# Designing a nanobody against a DUF3717 protein

A glutamate sits on a helix of the target, a bacterial DUF3717 domain-containing protein, bringing a negative charge to a site that also holds leucines and a phenylalanine.

Target sequence: MAATITREQITAALERCCNANPASGPGHKLHPDASRMADLFGVMLRHGRHAVELAAVEPDIQEAINRWAAD

Starting nanobody (VHH): QVQLQESGGGLVQTGGSLRLSCKASGRTDNIIWMAWSRQAPGKQREFVASIIWIDDETYYSGSVKGRFTVSRDNAKETVYLQMNDLKPEDSAVYYCAAWITVYENGDTEPYLYWGRGTQVTVSS

Structure prediction before any mutation:
Amino acid sequence: MAATITREQITAALERCCNANPASGPGHKLHPDASRMADLFGVMLRHGRHAVELAAVEPDIQEAINRWAAD
Amino acid sequence: QVQLQESGGGLVQTGGSLRLSCKASGRTDNIIWMAWSRQAPGKQREFVASIIWIDDETYYSGSVKGRFTVSRDNAKETVYLQMNDLKPEDSAVYYCAAWITVYENGDTEPYLYWGRGTQVTVSS
């Protein structure tokens, strides 16, 4: 059933990752998982997309979203 | 560099309201979103609300939806959190966060900044 990833889902995962890792590495860069999710989020914002097909998402980005997903 | 300064916290009775402000200063050219999180003693920091800078789309945690409203002022790089119908469980230090992109070394780089926090205490 999880054929798409929505802005709401990726935002929730980003927020969970950022809240769990508030002291980001030197220079205030995002946690690596957050950086991967931010890449996808940026593409969605640029194209005005509120959802993307799961199959079109790079595997390491899918893995990052899964690690931080809320159930 | 970027600094975030929260203000507006304080002591309020159950059912009361407060409005928090967070001003971003420094290199704020490309804010992507700003958000509010909170942390009560002995608990993990938790998401409260966020606003996407390009289209003002907002997101809320379930515990505050309907009671809190996030908004922003384009001219001042400032985000607000209007907190209504406050409950003792809303007591926490509230932190402002900003996801900002900066052009460096031929590339656009994302950064996450946090404020120092402002205390909100809701009494019975």
């Amino acid at each position: 059933m999880a054929a798409t990833i929505t802005r709401e889902q990726i935002t929730a995962a980003l927020e969970r990752c950022c809240n769990a890792n508030p002291a980001s590495g030197p220079g205030h860069k995002l946690h690596p998982d957050a950086s991967r999710m931010a890449d996808l989020f940026g593409v969605m914002l640029r194209h005005g997309r509120h959802a993307v097909e799961l199959a079109a998402v790079e595997p390491d980005i899918q893995e990052a979203i899964n690690r931080w997903a809320a159930d | 560099q970027v600094q975030l300064q929260e203000s507006g916290g304080g002591l309020v009775q159950t059912g009361g309201s407060l409005r928090l402000s967070c001003k971003a200063s420094g290199r704020t050219d490309n804010i992507i979103w700003m958000a509010w999180s909170r942390q009560a003693p002995g608990k993990q920091r938790e998401f409260v609300a966020s606003i996407i800078w390009i289209d003002d789309e907002t997101y809320y945690s379930g515990s505050v939806k309907g009671r809190f409203t996030v908004s922003r002022d384009n001219a001042k790089e400032t985000v607000y959190l209007q907190m209504n119908d406050l409950k003792p469980e809303d007591s926490a230090v509230y932190y402002c966060a900003a996801w900002i992109t900066v052009y460096e070394n031929g590339d656009t780089e994302p950064y996450l900044y946090w404020g120092r926090g402002t205390q909100v205490t809701v009494s019975s």

All structures and outcomes here are computed, and none is measured. Numbering runs sequentially along each chain, without an antibody scheme. Each step starts from the best design so far and is compared with it. Swapped residues are always the binder's, and the residues they touch are the target's.

## CDR3 and its surroundings

Q: Step 1 makes the swap P110H in CDR3, where proline rests on target L30. What happens?

A: The result is a predicted gain, and the swap is kept. Histidine still touches L30, adds a backbone hydrogen bond to it, reaches S35 and A38, and hydrogen-bonds to D39. Removing proline, which is rigid and lacks a backbone NH, probably lets the loop fit better.

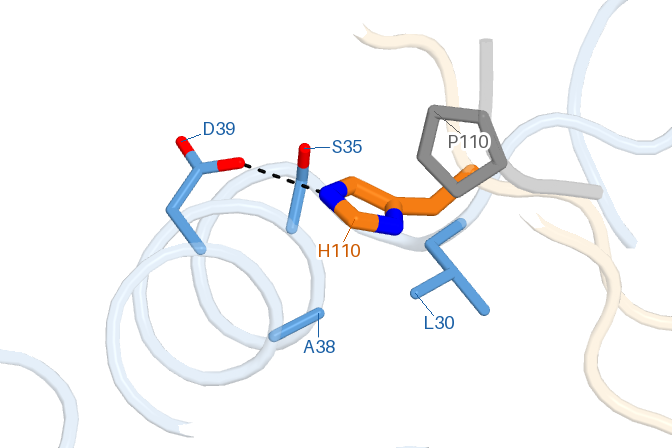
P110H with target L30, S35, A38 and D39, showing the old side chain in gray, the new in orange and target residues in blue. These views use one predicted model apiece and draw its polar contacts as dashes; only those that persist from model to model count as bonds in the text.

Q: Binder L112 lies against target C18 and L30, and its backbone hydrogen-bonds to that of H28. What does L112M do?

A: The prediction hardly moves, so leucine stays. Methionine, similarly hydrophobic, makes the same contacts.

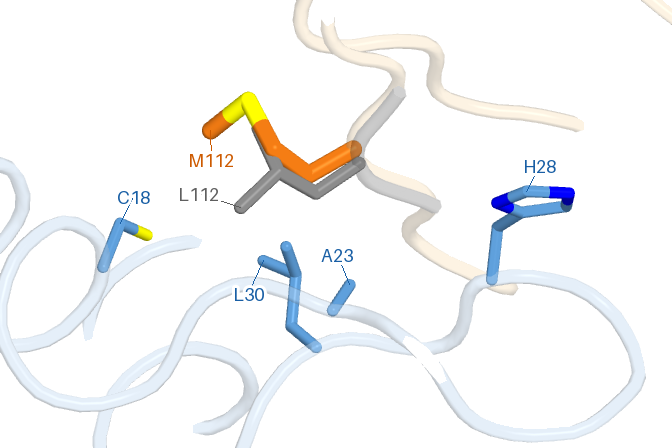
L112M with target C18, A23, H28 and L30.

Q: Step 3 combines I32V, Y59K and L112F. I32 in CDR1 grazes target F41 and L45, Y59 in CDR2 covers E8 and T11, and L112 meets C18, H28 and L30. How do they fare?

A: They bring a large predicted loss and are dropped. Valine touches F41, lysine forms a salt bridge with E15, and phenylalanine keeps leucine's partners. Lost tyrosine packing or crowding in CDR3 could be responsible.

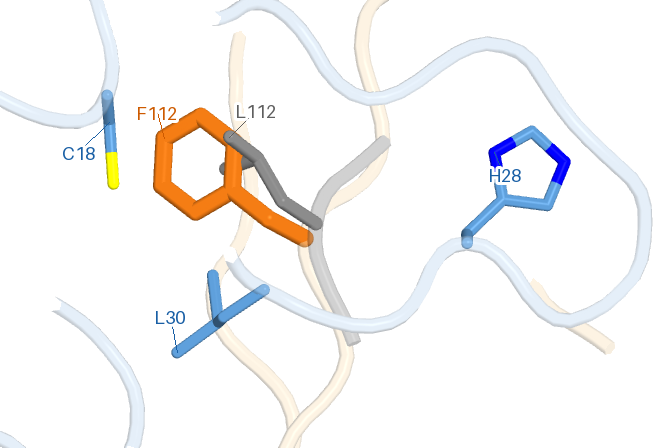
L112F with target C18, H28 and L30.

Q: What about H110R with L112W? Histidine spans target L30, S35, A38 and D39, while leucine sits on C18 and L30.

A: A loss is predicted, and neither is kept. Arginine gains a salt bridge to D39 but leaves S35, and tryptophan finds no new partner. The pair may be too bulky here.

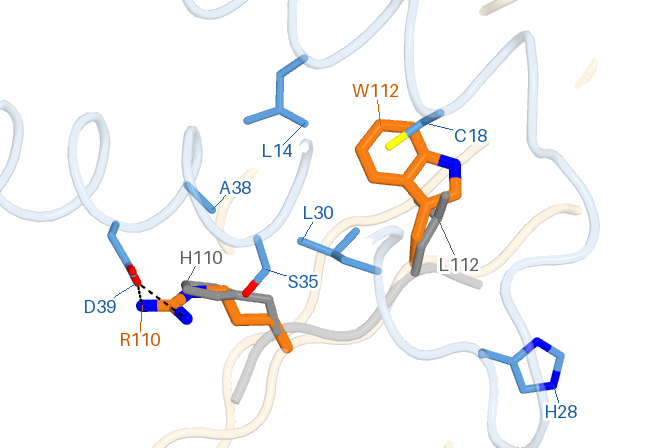
H110R and L112W with target C18, H28, L30, S35, A38 and D39.

Q: Step 5 tries D55A, E57T and L112E. Both CDR2 acids form salt bridges with target R7, E57 also bonds to H50, and L112 covers C18 and L30. What follows?

A: A large predicted loss rules this set out. No reliable placement of the binder emerges, so new contacts are unknown. Removing both bridges and putting a charge against nonpolar groups are plausible causes.

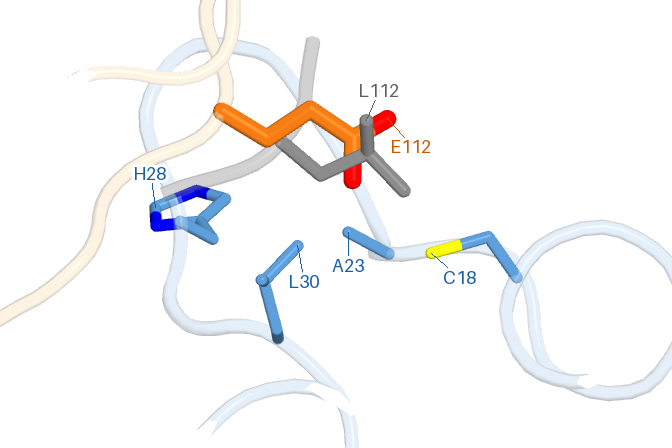
L112E with target C18, A23, H28 and L30.

Q: H110P and L112M replace the histidine reaching from target L30 to D39 and the leucine beside C18. What is the effect?

A: This is a predicted loss, and both are discarded. Proline touches only L30 and A38, and the backbone bonds at both positions disappear. Since L112M alone is neutral, proline is the likely cause.

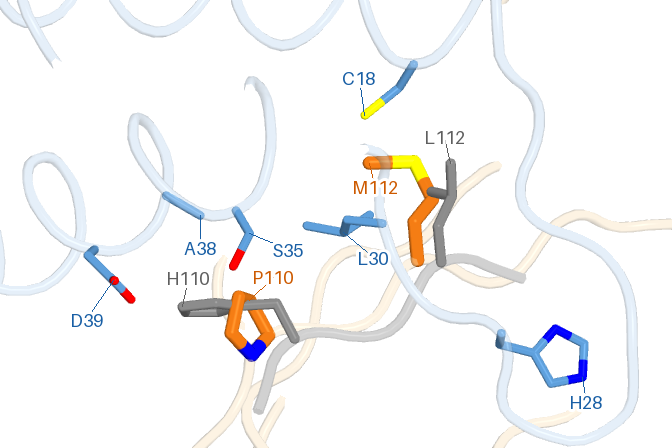
H110P and L112M with target C18, H28, L30, S35, A38 and D39.

## The target helices and neighboring loop

Q: Step 7 pairs I32M with S50L. I32 only brushes target F41 and L45, and S50 in CDR2 hydrogen-bonds to E15. How does the pair compare?

A: It comes out about level and is not adopted. Methionine reaches L45, while leucine trades the hydrogen bond for packing on T11 and E15. Added packing may offset lost bonding.

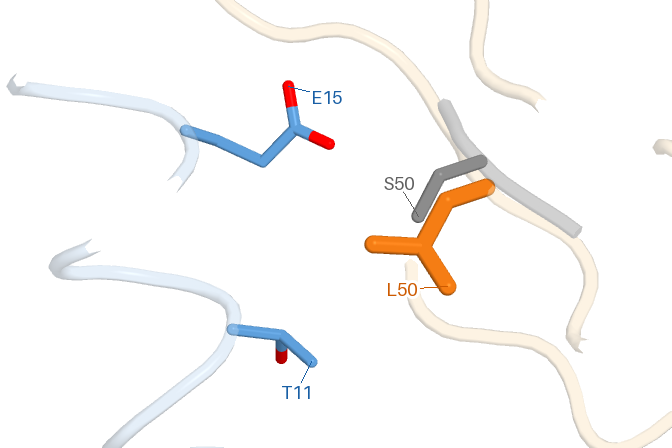
S50L with target T11 and E15.

Q: Next come I32L, at that loose contact with target F41 and L45, and L112R, where leucine meets C18, H28 and L30. What results?

A: Together they give a predicted gain and are carried forward. L32 settles against both F41 and L45. R112 forms a salt bridge with E15 and hydrogen-bonds to N19 and the C18 backbone. Closer hydrophobic packing, the polar contacts or both may contribute.

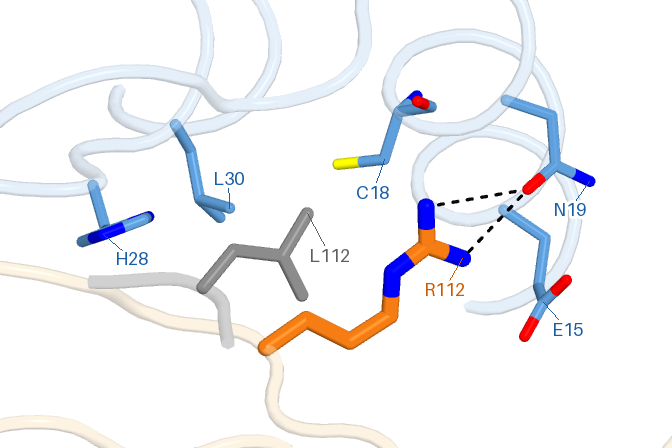
L112R with target E15, C18, N19, H28 and L30.

Q: Step 9 makes E57D, Y103D and Y111W. E57 engages target R7 and H50. In CDR3, Y103 hydrogen-bonds to R46, and Y111 lies along H28 and K29. What happens?

A: The predicted loss is large, and the swaps are set aside. The shorter D57 holds R7 but misses H50, D103 has no lasting partner, and W111 adds G27. The lost hydrogen bonds may matter, though no swap is isolated.

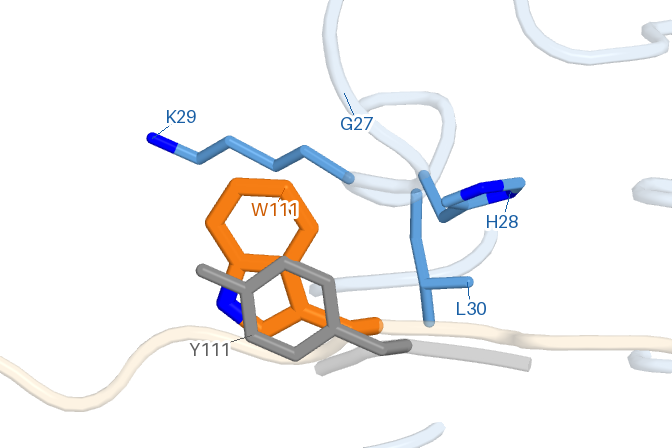
Y111W with target G27, H28, K29 and L30.

Q: What of L32G, Y111S and R112L? L32 covers target F41 and L45, Y111 touches H28 and K29, and R112 engages E15, C18 and N19.

A: A large loss is predicted, so none stays. The binder shifts, glycine loses steady contact, serine only skims the target loop, and leucine resumes its earlier contacts. Stripping away two packing side chains probably does the damage.

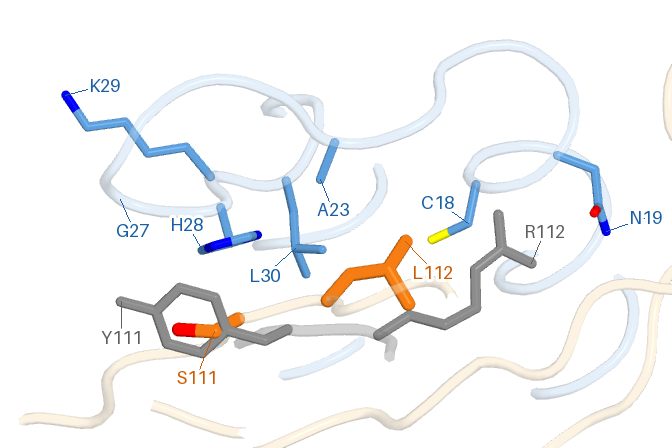
R112L and Y111S with target C18, N19, G27, H28, K29 and L30.

Q: Step 11 introduces W33N, W99L and T101E. W33 in CDR1 touches target T11, L14 and F41. In CDR3, W99 touches L14, E15, C18 and L30, while T101 has no regular partner. What is the outcome?

A: A predicted gain makes this the best design so far. N33 hydrogen-bonds to E15 and touches F41, L99 lies on L30 and F41, and E101 forms a salt bridge with R46. Smaller central residues may seat the helices better, and the charge pair may help, but their shares cannot be separated.

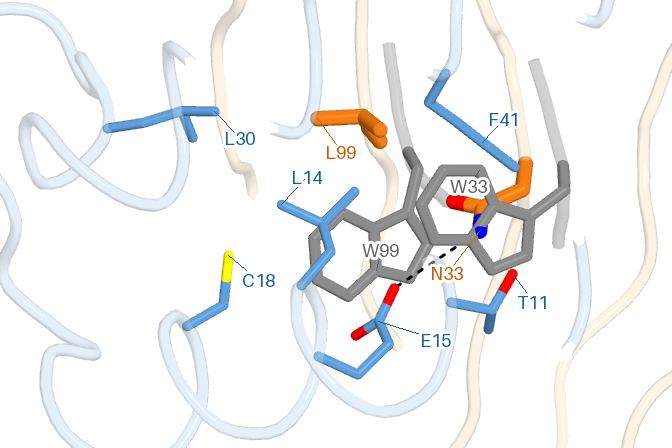
W99L and W33N with target T11, L14, E15, C18, L30 and F41.

Q: I52 in CDR2 presses on target F41 and L45. What does I52V change?

A: Little changes in the prediction, and isoleucine remains. Valine holds L45 but lets go of F41, which other binder residues perhaps cover well enough.

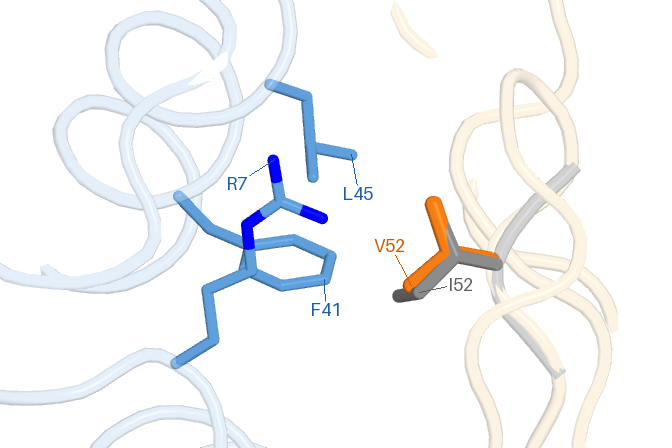
I52V with target R7, F41 and L45.

## Contacts around the site

Q: Step 13 joins D29S and M34T, at CDR1 positions without stable target contact, to R112A. Arginine pairs with target E15, touches C18 and bonds through its backbone to H28. How does this fare?

A: Neither gain nor loss is predicted, and the swaps are not taken up. Alanine retains only the backbone bonds to H28, suggesting that the arginine side chain is dispensable in this design.

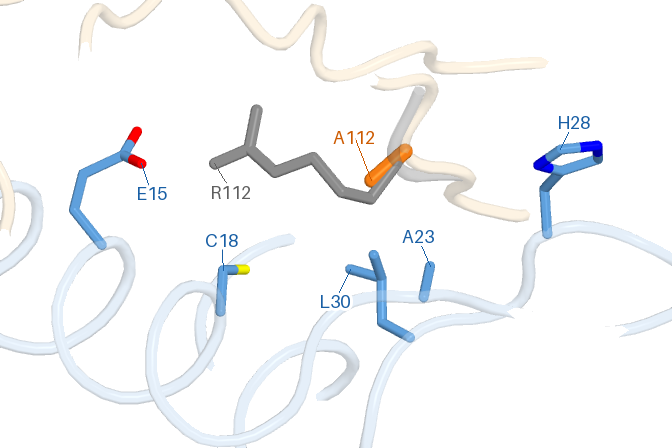
R112A with target E15, C18, A23, H28 and L30.

Q: What follows from H110I, Y111T and Y113H? H110 contacts target L30, A38 and D39, Y111 touches H28 and K29, and Y113 leans on H28.

A: The prediction holds steady, and the old residues stay. Isoleucine keeps L30 and A38, and the other two keep H28. The D39 bond thus looks optional, and avoiding proline may matter more than having histidine.

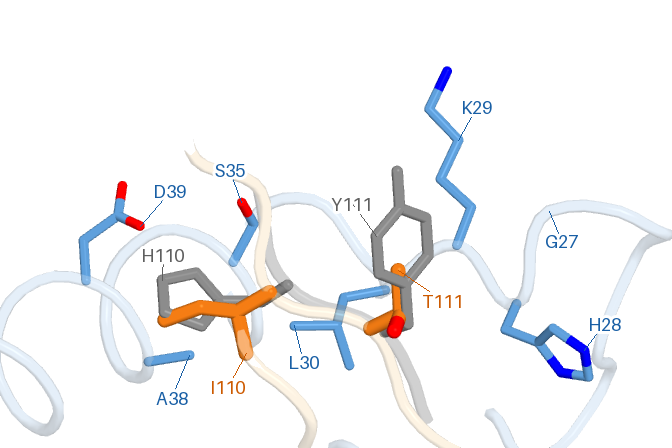
H110I and Y111T with target H28, K29, L30, A38 and D39.

Q: T108 in CDR3 is just within reach of target D39 and R46. What does T108I do?

A: It makes no clear predicted difference and is left out. Isoleucine is equally peripheral, probably too distant for its chemistry to count.

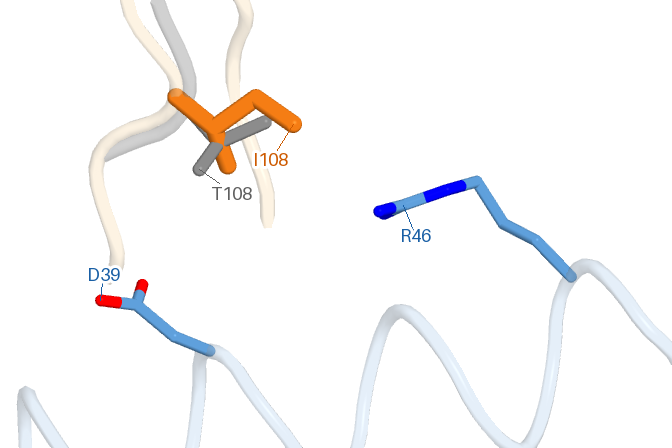
T108I with target D39 and R46.

Q: Step 16 makes D55Y and Y113H. D55 forms a salt bridge with target R7, and Y113 rests on H28. What results?

A: The predicted outcome is about even, so neither is retained. H113 keeps H28, while Y55 lies against R7 and L45 and hydrogen-bonds to the L45 backbone, possibly making up for the bridge.

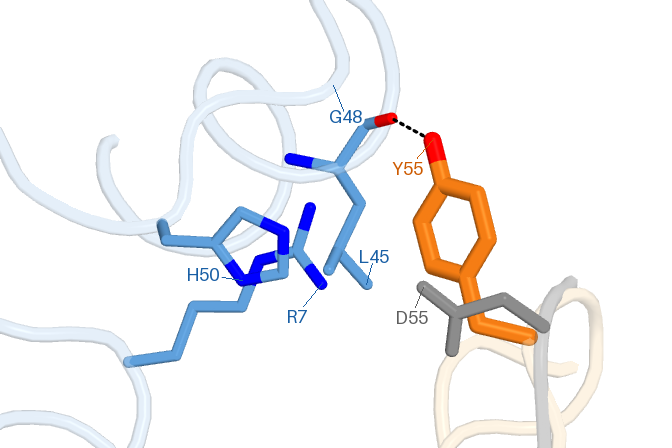
D55Y with target R7, L45, G48 and H50.

## The whole interface

The best design overall carries I32L, W33N, W99L, T101E, P110H and L112R. It shows a large predicted gain over the start, with a confidently modelled interface.

Final sequence: QVQLQESGGGLVQTGGSLRLSCKASGRTDNILNMAWSRQAPGKQREFVASIIWIDDETYYSGSVKGRFTVSRDNAKETVYLQMNDLKPEDSAVYYCAALIEVYENGDTEHYRYWGRGTQVTVSS

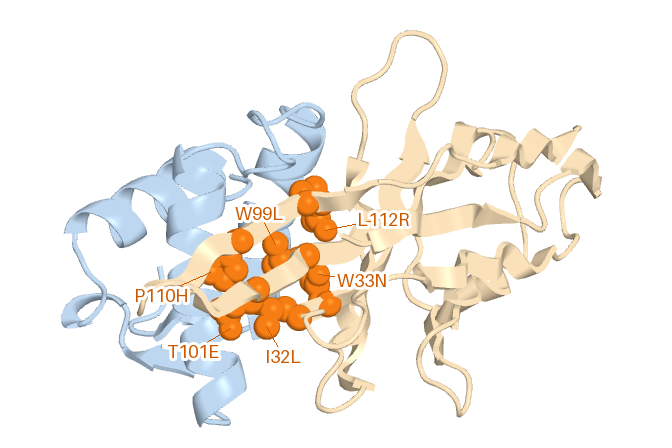
The final complex, with the target in pale blue, the binder in pale orange and changed side chains as orange spheres.

The predictions favor medium-sized hydrophobic residues at binder positions 32, 52 and 99, covering target F41, L45 and L30. Around these they favor polar partners: binder N33 for target E15, binder E57 for target R7 and H50, and binder E101 for target R46. Most of this evidence comes from combined swaps.

Along target H28 to L30, the predictions favor close contact from binder positions 110 to 113, with latitude in side chains. Histidine or isoleucine serves at 110, tyrosine or threonine at 111, and arginine or alanine at 112, whose backbone bonds to target H28.

The clearest thing to avoid is proline at binder 110. Aromatics or glutamate at 112, glycine at 32 and shorter residues at 57 also accompany predicted losses, though always alongside other swaps.